A lone phenylalanine, set in a loop beside a leucine, is the only aromatic residue in this site on the DUF1311 domain-containing protein from Ignavibacteriota. Methionines extend that nonpolar patch, while much of the remaining surface is helical and crowded with arginines and glutamates. The binder is a 93-residue helical miniprotein. All structures and binding effects here come from computer modelling, and none has been measured.

Target sequence: MKIHHNLTLFFLTISVLLGCKASSKVEDQKTTTTTQGREQTTGTLLQTIPTIQSSRSSEELLREADTFALTQKDMNFMESAETVRVEEEMNRMIQQIQTEYAHDTAFINAMADAQGEWLAFRDAHLLSRYPPGTYYGSIEPMCVSIEKRILTRQRIEQLRGWTEGIEEGDVCTGSAKFKPME

Starting binder: MSEEEREVREEAEELIEYYEELEEELEEVEEDEEIPEDIRQNAADIKEALKLRIKVLREAPSDALRRMRLLNFGGMEIGEEAEDLIERYRRLR

Each mutant changes the best design so far and is compared with it, beginning with the starting binder.

Ala49Arg is predicted to weaken binding. Ala49, in the binder's second helix, only grazes the target's Leu62, Glu82 and Arg85, and the mutant cannot be placed reliably on the target. An arginine could in principle pair with Glu82, but it may be too long for this spot, and it brings positive charge toward Arg85.

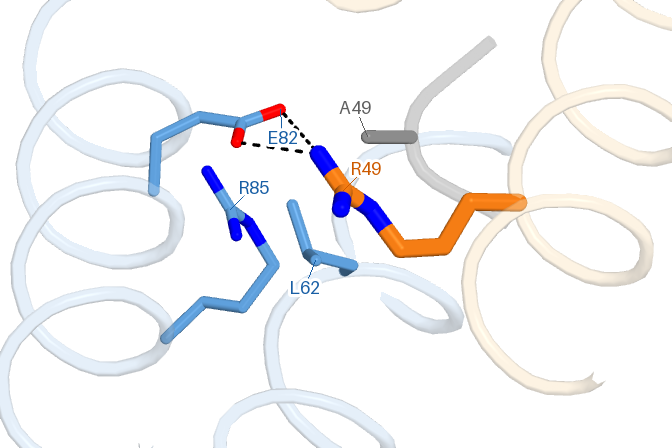
Ala49Arg near the target's Leu62, Glu82 and Arg85, with the old side chain gray, the new one orange and target residues blue. Each close-up shows one of several predicted models, with close polar atoms joined by dashes; the text goes by what most predictions agree on, which may be fewer bonds.

With Asn42Asp, the modelled interface deteriorates. Asn42, earlier in the same helix, rests against the target's Glu89 and hydrogen bonds to its Arg92, whereas the mutant has no dependable binding mode. Aspartate keeps the shape but gives up the amide's hydrogen bond donor and puts a negative charge beside Glu89, which probably outweighs any attraction to Arg92.

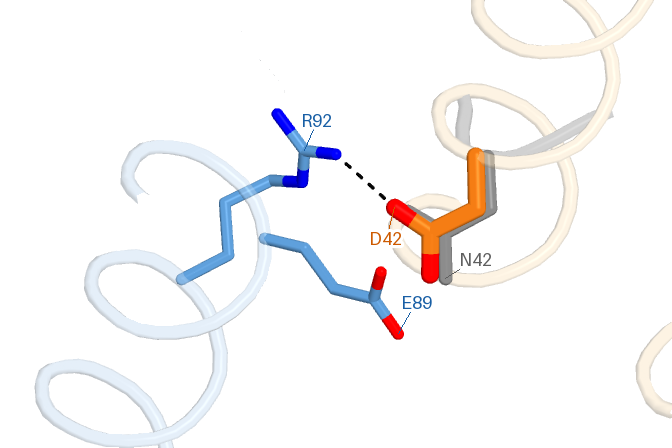
Asn42Asp with the target's Glu89 and Arg92.

Arg88Asn is expected to reduce affinity. From the binder's fourth helix, Arg88 forms a salt bridge with the target's Glu164 and lies against its Arg160 despite their like charges. The mutant's placement is uncertain, but a short, neutral asparagine would presumably give up both the bridge and the packing.

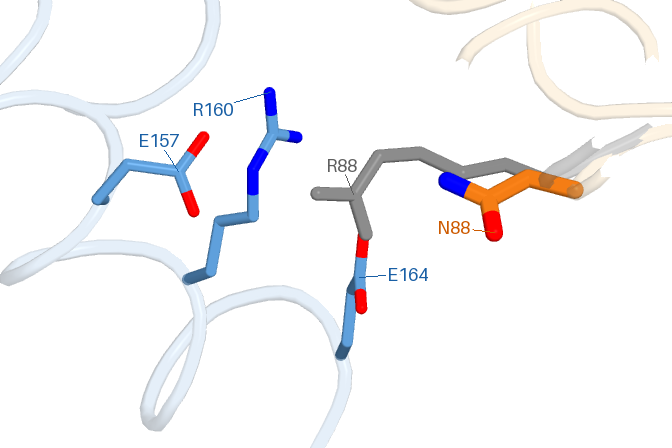
Arg88Asn laid onto the earlier design's pose, with the target's Glu157, Arg160 and Glu164.

The double mutant Asn42Lys/Leu52Trp is predicted to destabilize the complex. It replaces the asparagine that contacts the target's Glu89 and Arg92, along with a second-helix leucine that sits against the target's Ala65 and Met78. No convincing arrangement emerges. Lysine might be repelled by Arg92, or tryptophan might overfill the leucine's space, and the two effects cannot be separated.

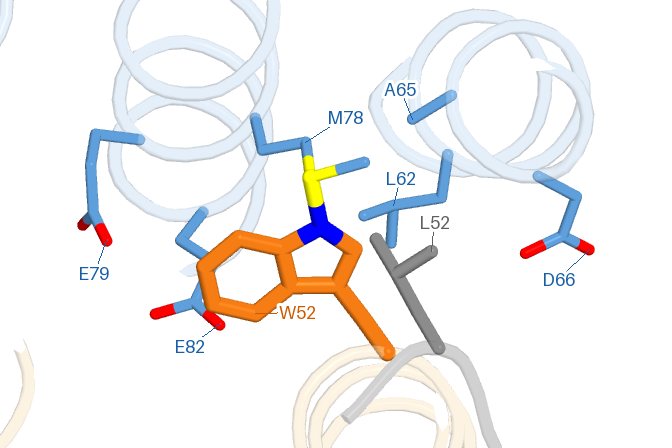
Leu52Trp among the target's Leu62, Ala65, Asp66, Met78, Glu79 and Glu82.

For Ile46Tyr, the prediction is weaker binding. Ile46, also in the second helix, just brushes the target's Arg85, and the tyrosine version has no trustworthy docked structure. So faint a contact explains little, though a large, rigid ring may be hard to fit here.

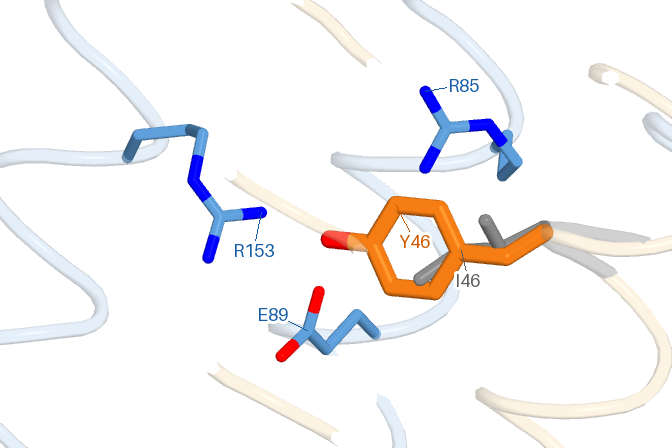
Ile46Tyr laid onto the earlier design's pose, with the target's Arg85, Glu89 and Arg153.

Met68His is predicted to strengthen binding greatly, and it becomes the best design so far. Neither residue at this binder loop position touches the target consistently. The binder does shift, however, and its Met76 gains packing against the target's Ile150. The effect may be indirect, through the shape of the loop, but the contacts do not account for its size.

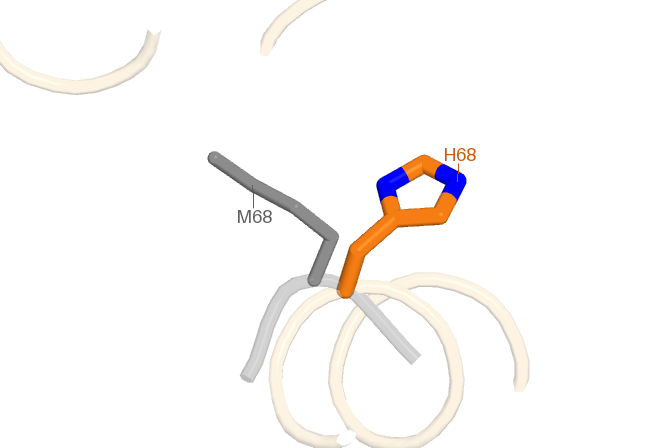
Met68His, with no target residue close enough to be drawn.

On that background, Lys55Trp is expected to lower affinity. Lys55, in the second helix, lies against the target's Asp66, while the tryptophan leans on the target's Leu70 instead. A ring on a leucine sounds attractive, but it apparently does not make up for removing a positive side chain from beside an aspartate.

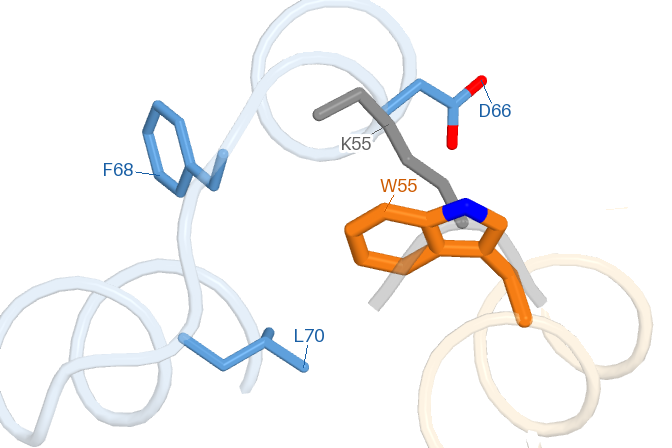
Lys55Trp with the target's Asp66, Phe68 and Leu70.

Asp38Asn/Met76Leu is predicted to stabilize the complex, and both mutations are carried forward. In the second helix, Asp38's salt bridge to the target's Arg92 becomes a packing contact from the asparagine. In the loop, Leu76 covers the target's Ile146 and Ile150 as the methionine did, a natural match of nonpolar side chains.

The binder also moves. Its Arg67 gains packing on the target's Met78 and a salt bridge to Glu79, while its Arg53 loses a bridge to that same Glu79 and escapes the like charge of the target's Arg149. Neither mutation is tested alone, so the credit belongs to the pair.

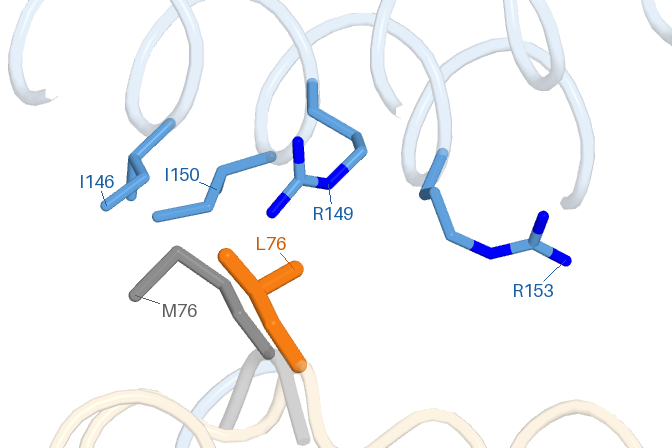
Met76Leu with the target's Ile146, Arg149, Ile150 and Arg153.

The modelled interface deteriorates sharply with Asn42Ile/Glu81Gln. At this stage the binder's Asn42 hydrogen bonds to the target's Glu89 and Arg92, and Glu81, in the fourth helix, forms salt bridges with the target's Arg85 and Arg153. The mutant has no well-defined position on the target. Isoleucine cannot hydrogen bond through its side chain and glutamine has no charge, so either loss, or both, could be responsible.

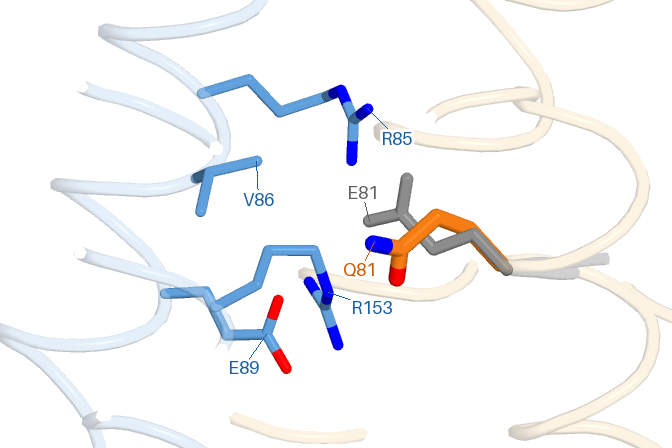
Glu81Gln laid onto the earlier design's pose, with the target's Arg85, Val86, Glu89 and Arg153.

Leu76Arg is predicted to weaken binding. The loop residue leaves the target's Ile146 and Ile150 and lies against its Arg153, making a backbone hydrogen bond but bringing like charges together. Elsewhere, the binder's Arg53 and Lys55 gain salt bridges to the target's Glu79 and Asp66. Those gains seem not to repay the repulsion and the lost nonpolar packing.

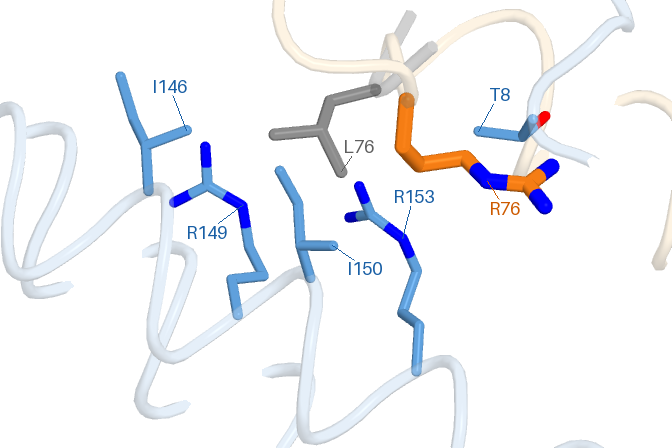
Leu76Arg with the target's Ile146, Arg149, Ile150 and Arg153.

Leu71Ile leaves predicted affinity about the same and is not kept. Leucine at this loop position touches the target's Glu79 and Ile146, while isoleucine retains only Glu79. The binder's Asp84 picks up a salt bridge to the target's Arg160, and its Glu81 stops packing on the target's Arg153, so the changes may roughly cancel.

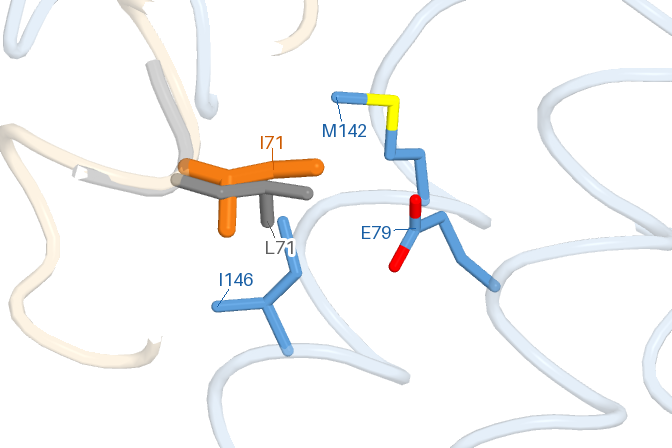
Leu71Ile with the target's Glu79, Met142 and Ile146, the old binder laid onto the new pose.

Asp45Thr is expected to reduce affinity substantially. Asp45, in the second helix, packs against the target's Arg85 and forms a salt bridge with Arg92, although the target's Glu88 is close. Threonine keeps only the packing. As the binder shifts, its Asn38 also loses Arg92, its Arg67 trades the target's Met78 for Met142, and its Arg53 returns to the target's Glu79 and Arg149. The likely lesson is that the bridge to Arg92 is worth much more than relief from Glu88.

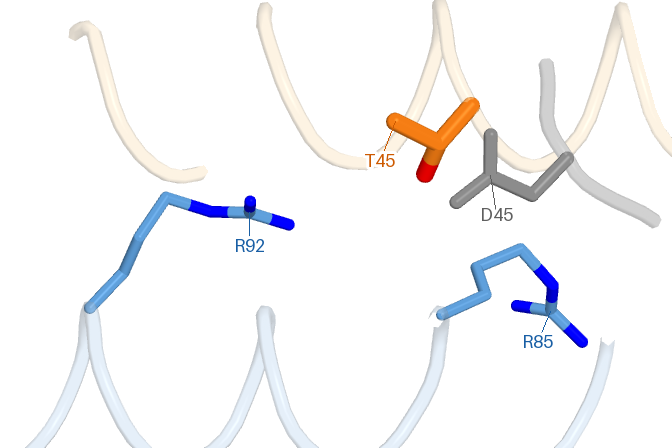
Asp45Thr with the target's Arg85 and Arg92.

With Arg53Phe, the modelled interface improves, giving a new best design so far. Arg53, in the second helix, forms a salt bridge with the target's Glu82, whereas the phenylalanine lies against both Glu82 and Met78. Aromatic rings pack well on methionine, which may more than replace the ion pair.

The binder resettles too. Its Ala64 and His68 now touch the target's Leu70, and His68 hydrogen bonds to that residue's backbone. Meanwhile its Arg67 lets go of the target's Met78 and Glu79, and its Leu71 leaves the target's Ile146. Some of the benefit may come from this rearrangement.

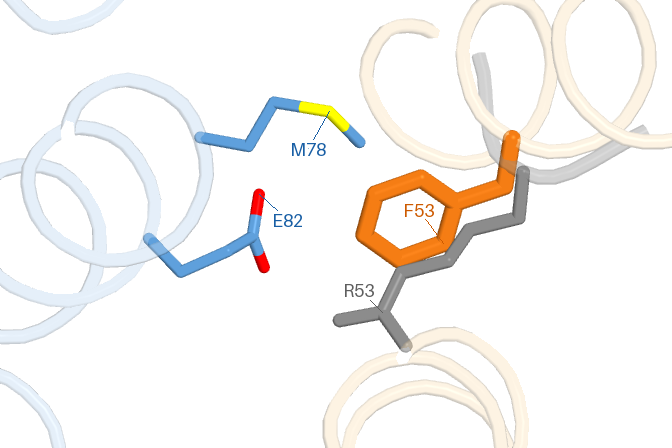
Arg53Phe with the target's Met78 and Glu82.

Glu81Leu is predicted to destabilize the complex severely. The glutamate bridges the target's Arg85 and Arg153, despite having the target's Glu89 nearby, and with leucine the model finds no reliable way to seat the binder. This single mutation shows that position 81 is sensitive in its own right. Together with the earlier glutamine-containing mutant, it suggests that these arginines need a negative partner.

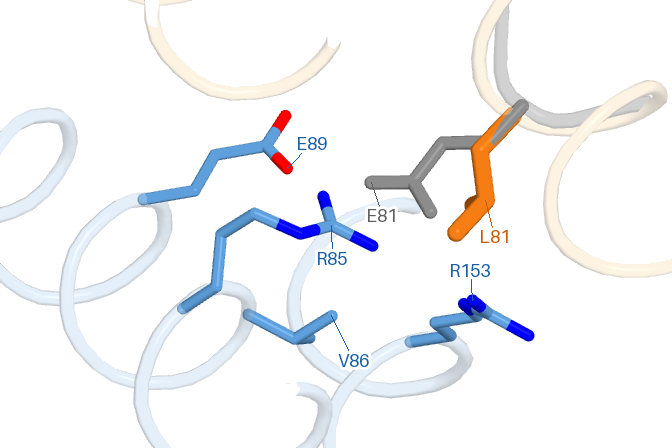
Glu81Leu laid onto the earlier design's pose, with the target's Arg85, Val86, Glu89 and Arg153.

Ala49Ser is expected to enhance affinity and is carried forward. Where alanine makes only glancing contact with the target's Glu82 and Arg85, serine hydrogen bonds to Glu82. Given the earlier result with arginine, this position seems to suit a donor small enough to fit in nearly the same space as alanine.

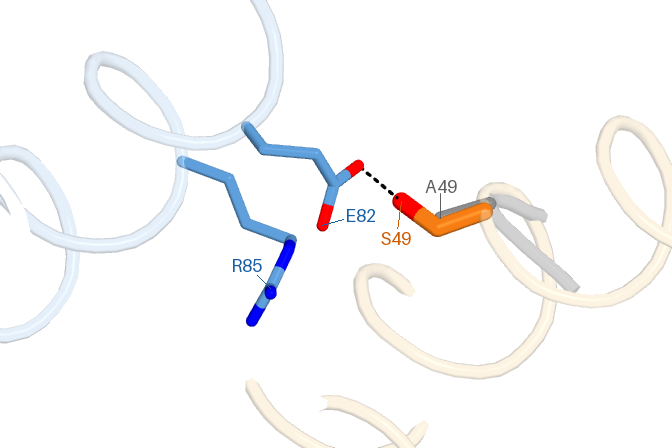
Ala49Ser with the target's Glu82 and Arg85, the old binder laid onto the new pose.

Weaker binding is predicted for Gly74Val. The loop glycine has no lasting contact with the target, while valine touches the target's Glu79 and the binder shifts. A nonpolar group offers a carboxylate little, and a branched residue may also restrict a backbone shape that glycine allows.

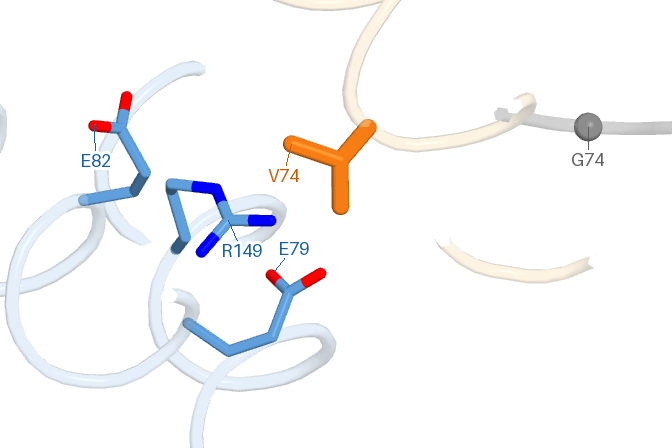
Gly74Val with the target's Glu79, Glu82 and Arg149, the old binder laid onto the new pose.

Phe73Lys is predicted to destabilize the complex. Neither side chain at this loop position stays in touch with the target, yet the binder moves. Its Lys55 and Glu59 gain contacts with the target's Thr67, and its Glu77 loses packing on the target's Arg149. The cause is unclear, though the phenylalanine may help support the binder's own loop.

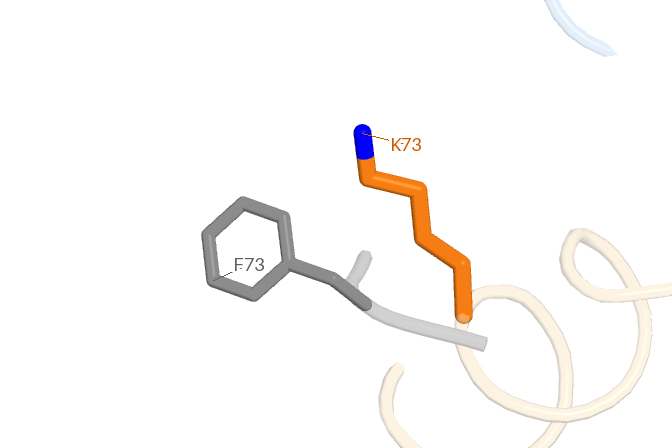
Phe73Lys, with the old binder laid onto the new pose and no target residue close enough to be drawn.

Glu87Trp makes essentially no difference to predicted binding and is not kept. The binder's position changes, but neither residue at this fourth-helix site holds a contact with the target, so the added ring seems to have nothing to work with.

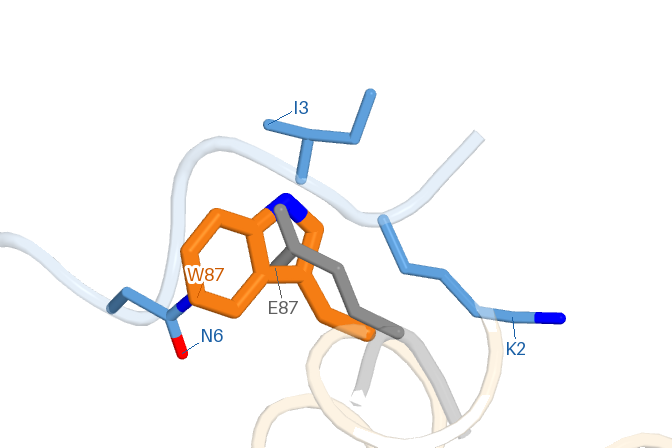
Glu87Trp with the target's Lys2, Ile3 and Asn6.

The best design overall is Asp38Asn/Ala49Ser/Arg53Phe/Met68His/Met76Leu. It is predicted to bind far more strongly than the starting binder, and its interface is modelled with confidence.

Final binder: MSEEEREVREEAEELIEYYEELEEELEEVEEDEEIPENIRQNAADIKESLKLFIKVLREAPSDALRRHRLLNFGGLEIGEEAEDLIERYRRLR

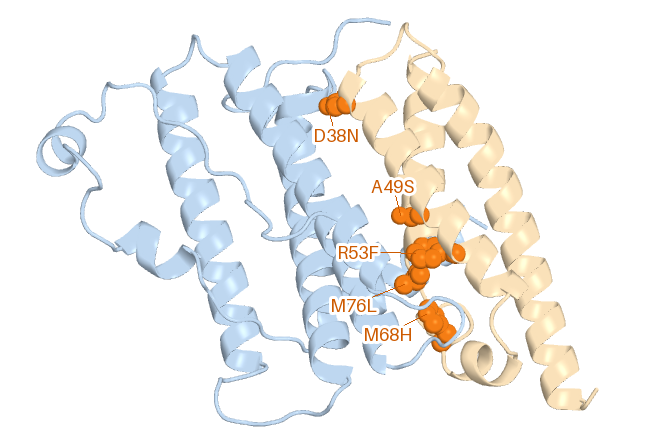
The final complex, with the target pale blue, the binder pale orange and side chains that differ from the start as orange spheres.

For this target, the predictions favor a binder that answers the charged helices with matching polar groups. The clearest cases are an aspartate at binder position 45 for the target's Arg92 and a glutamate at 81 for its Arg85 and Arg153. Asparagine at 42 suits the mixed Glu89 and Arg92 pair, arginine at 88 reaches Glu164, and a small serine at 49 bonds to Glu82. In the final model, the binder's Glu77 also bridges the target's Arg149 and Arg153, its Asp84 pairs with Arg160, and its Asn38 bonds to Gln96.

On the nonpolar side, the predictions favor phenylalanine at 53 against the target's Met78. The binder's Val56, Ala60, Ala64 and His68 gather around the target's Leu70, with binder Leu52 on Leu62 and binder Pro61 on Phe68. In the binder's loop, histidine at 68, phenylalanine at 73, glycine at 74 and leucine at 76 are preferred to the alternatives tried, although only the histidine holds a steady target contact in the final model.

The changes to avoid are neutralizing positions 45, 81 or 88, adding bulk at 46, 49, 55 or 74, and placing like charges next to the target's Glu89 or Arg153, as Asn42Asp and Leu76Arg do. An existing like-charge neighbor is not sufficient reason to remove a residue that also makes a salt bridge.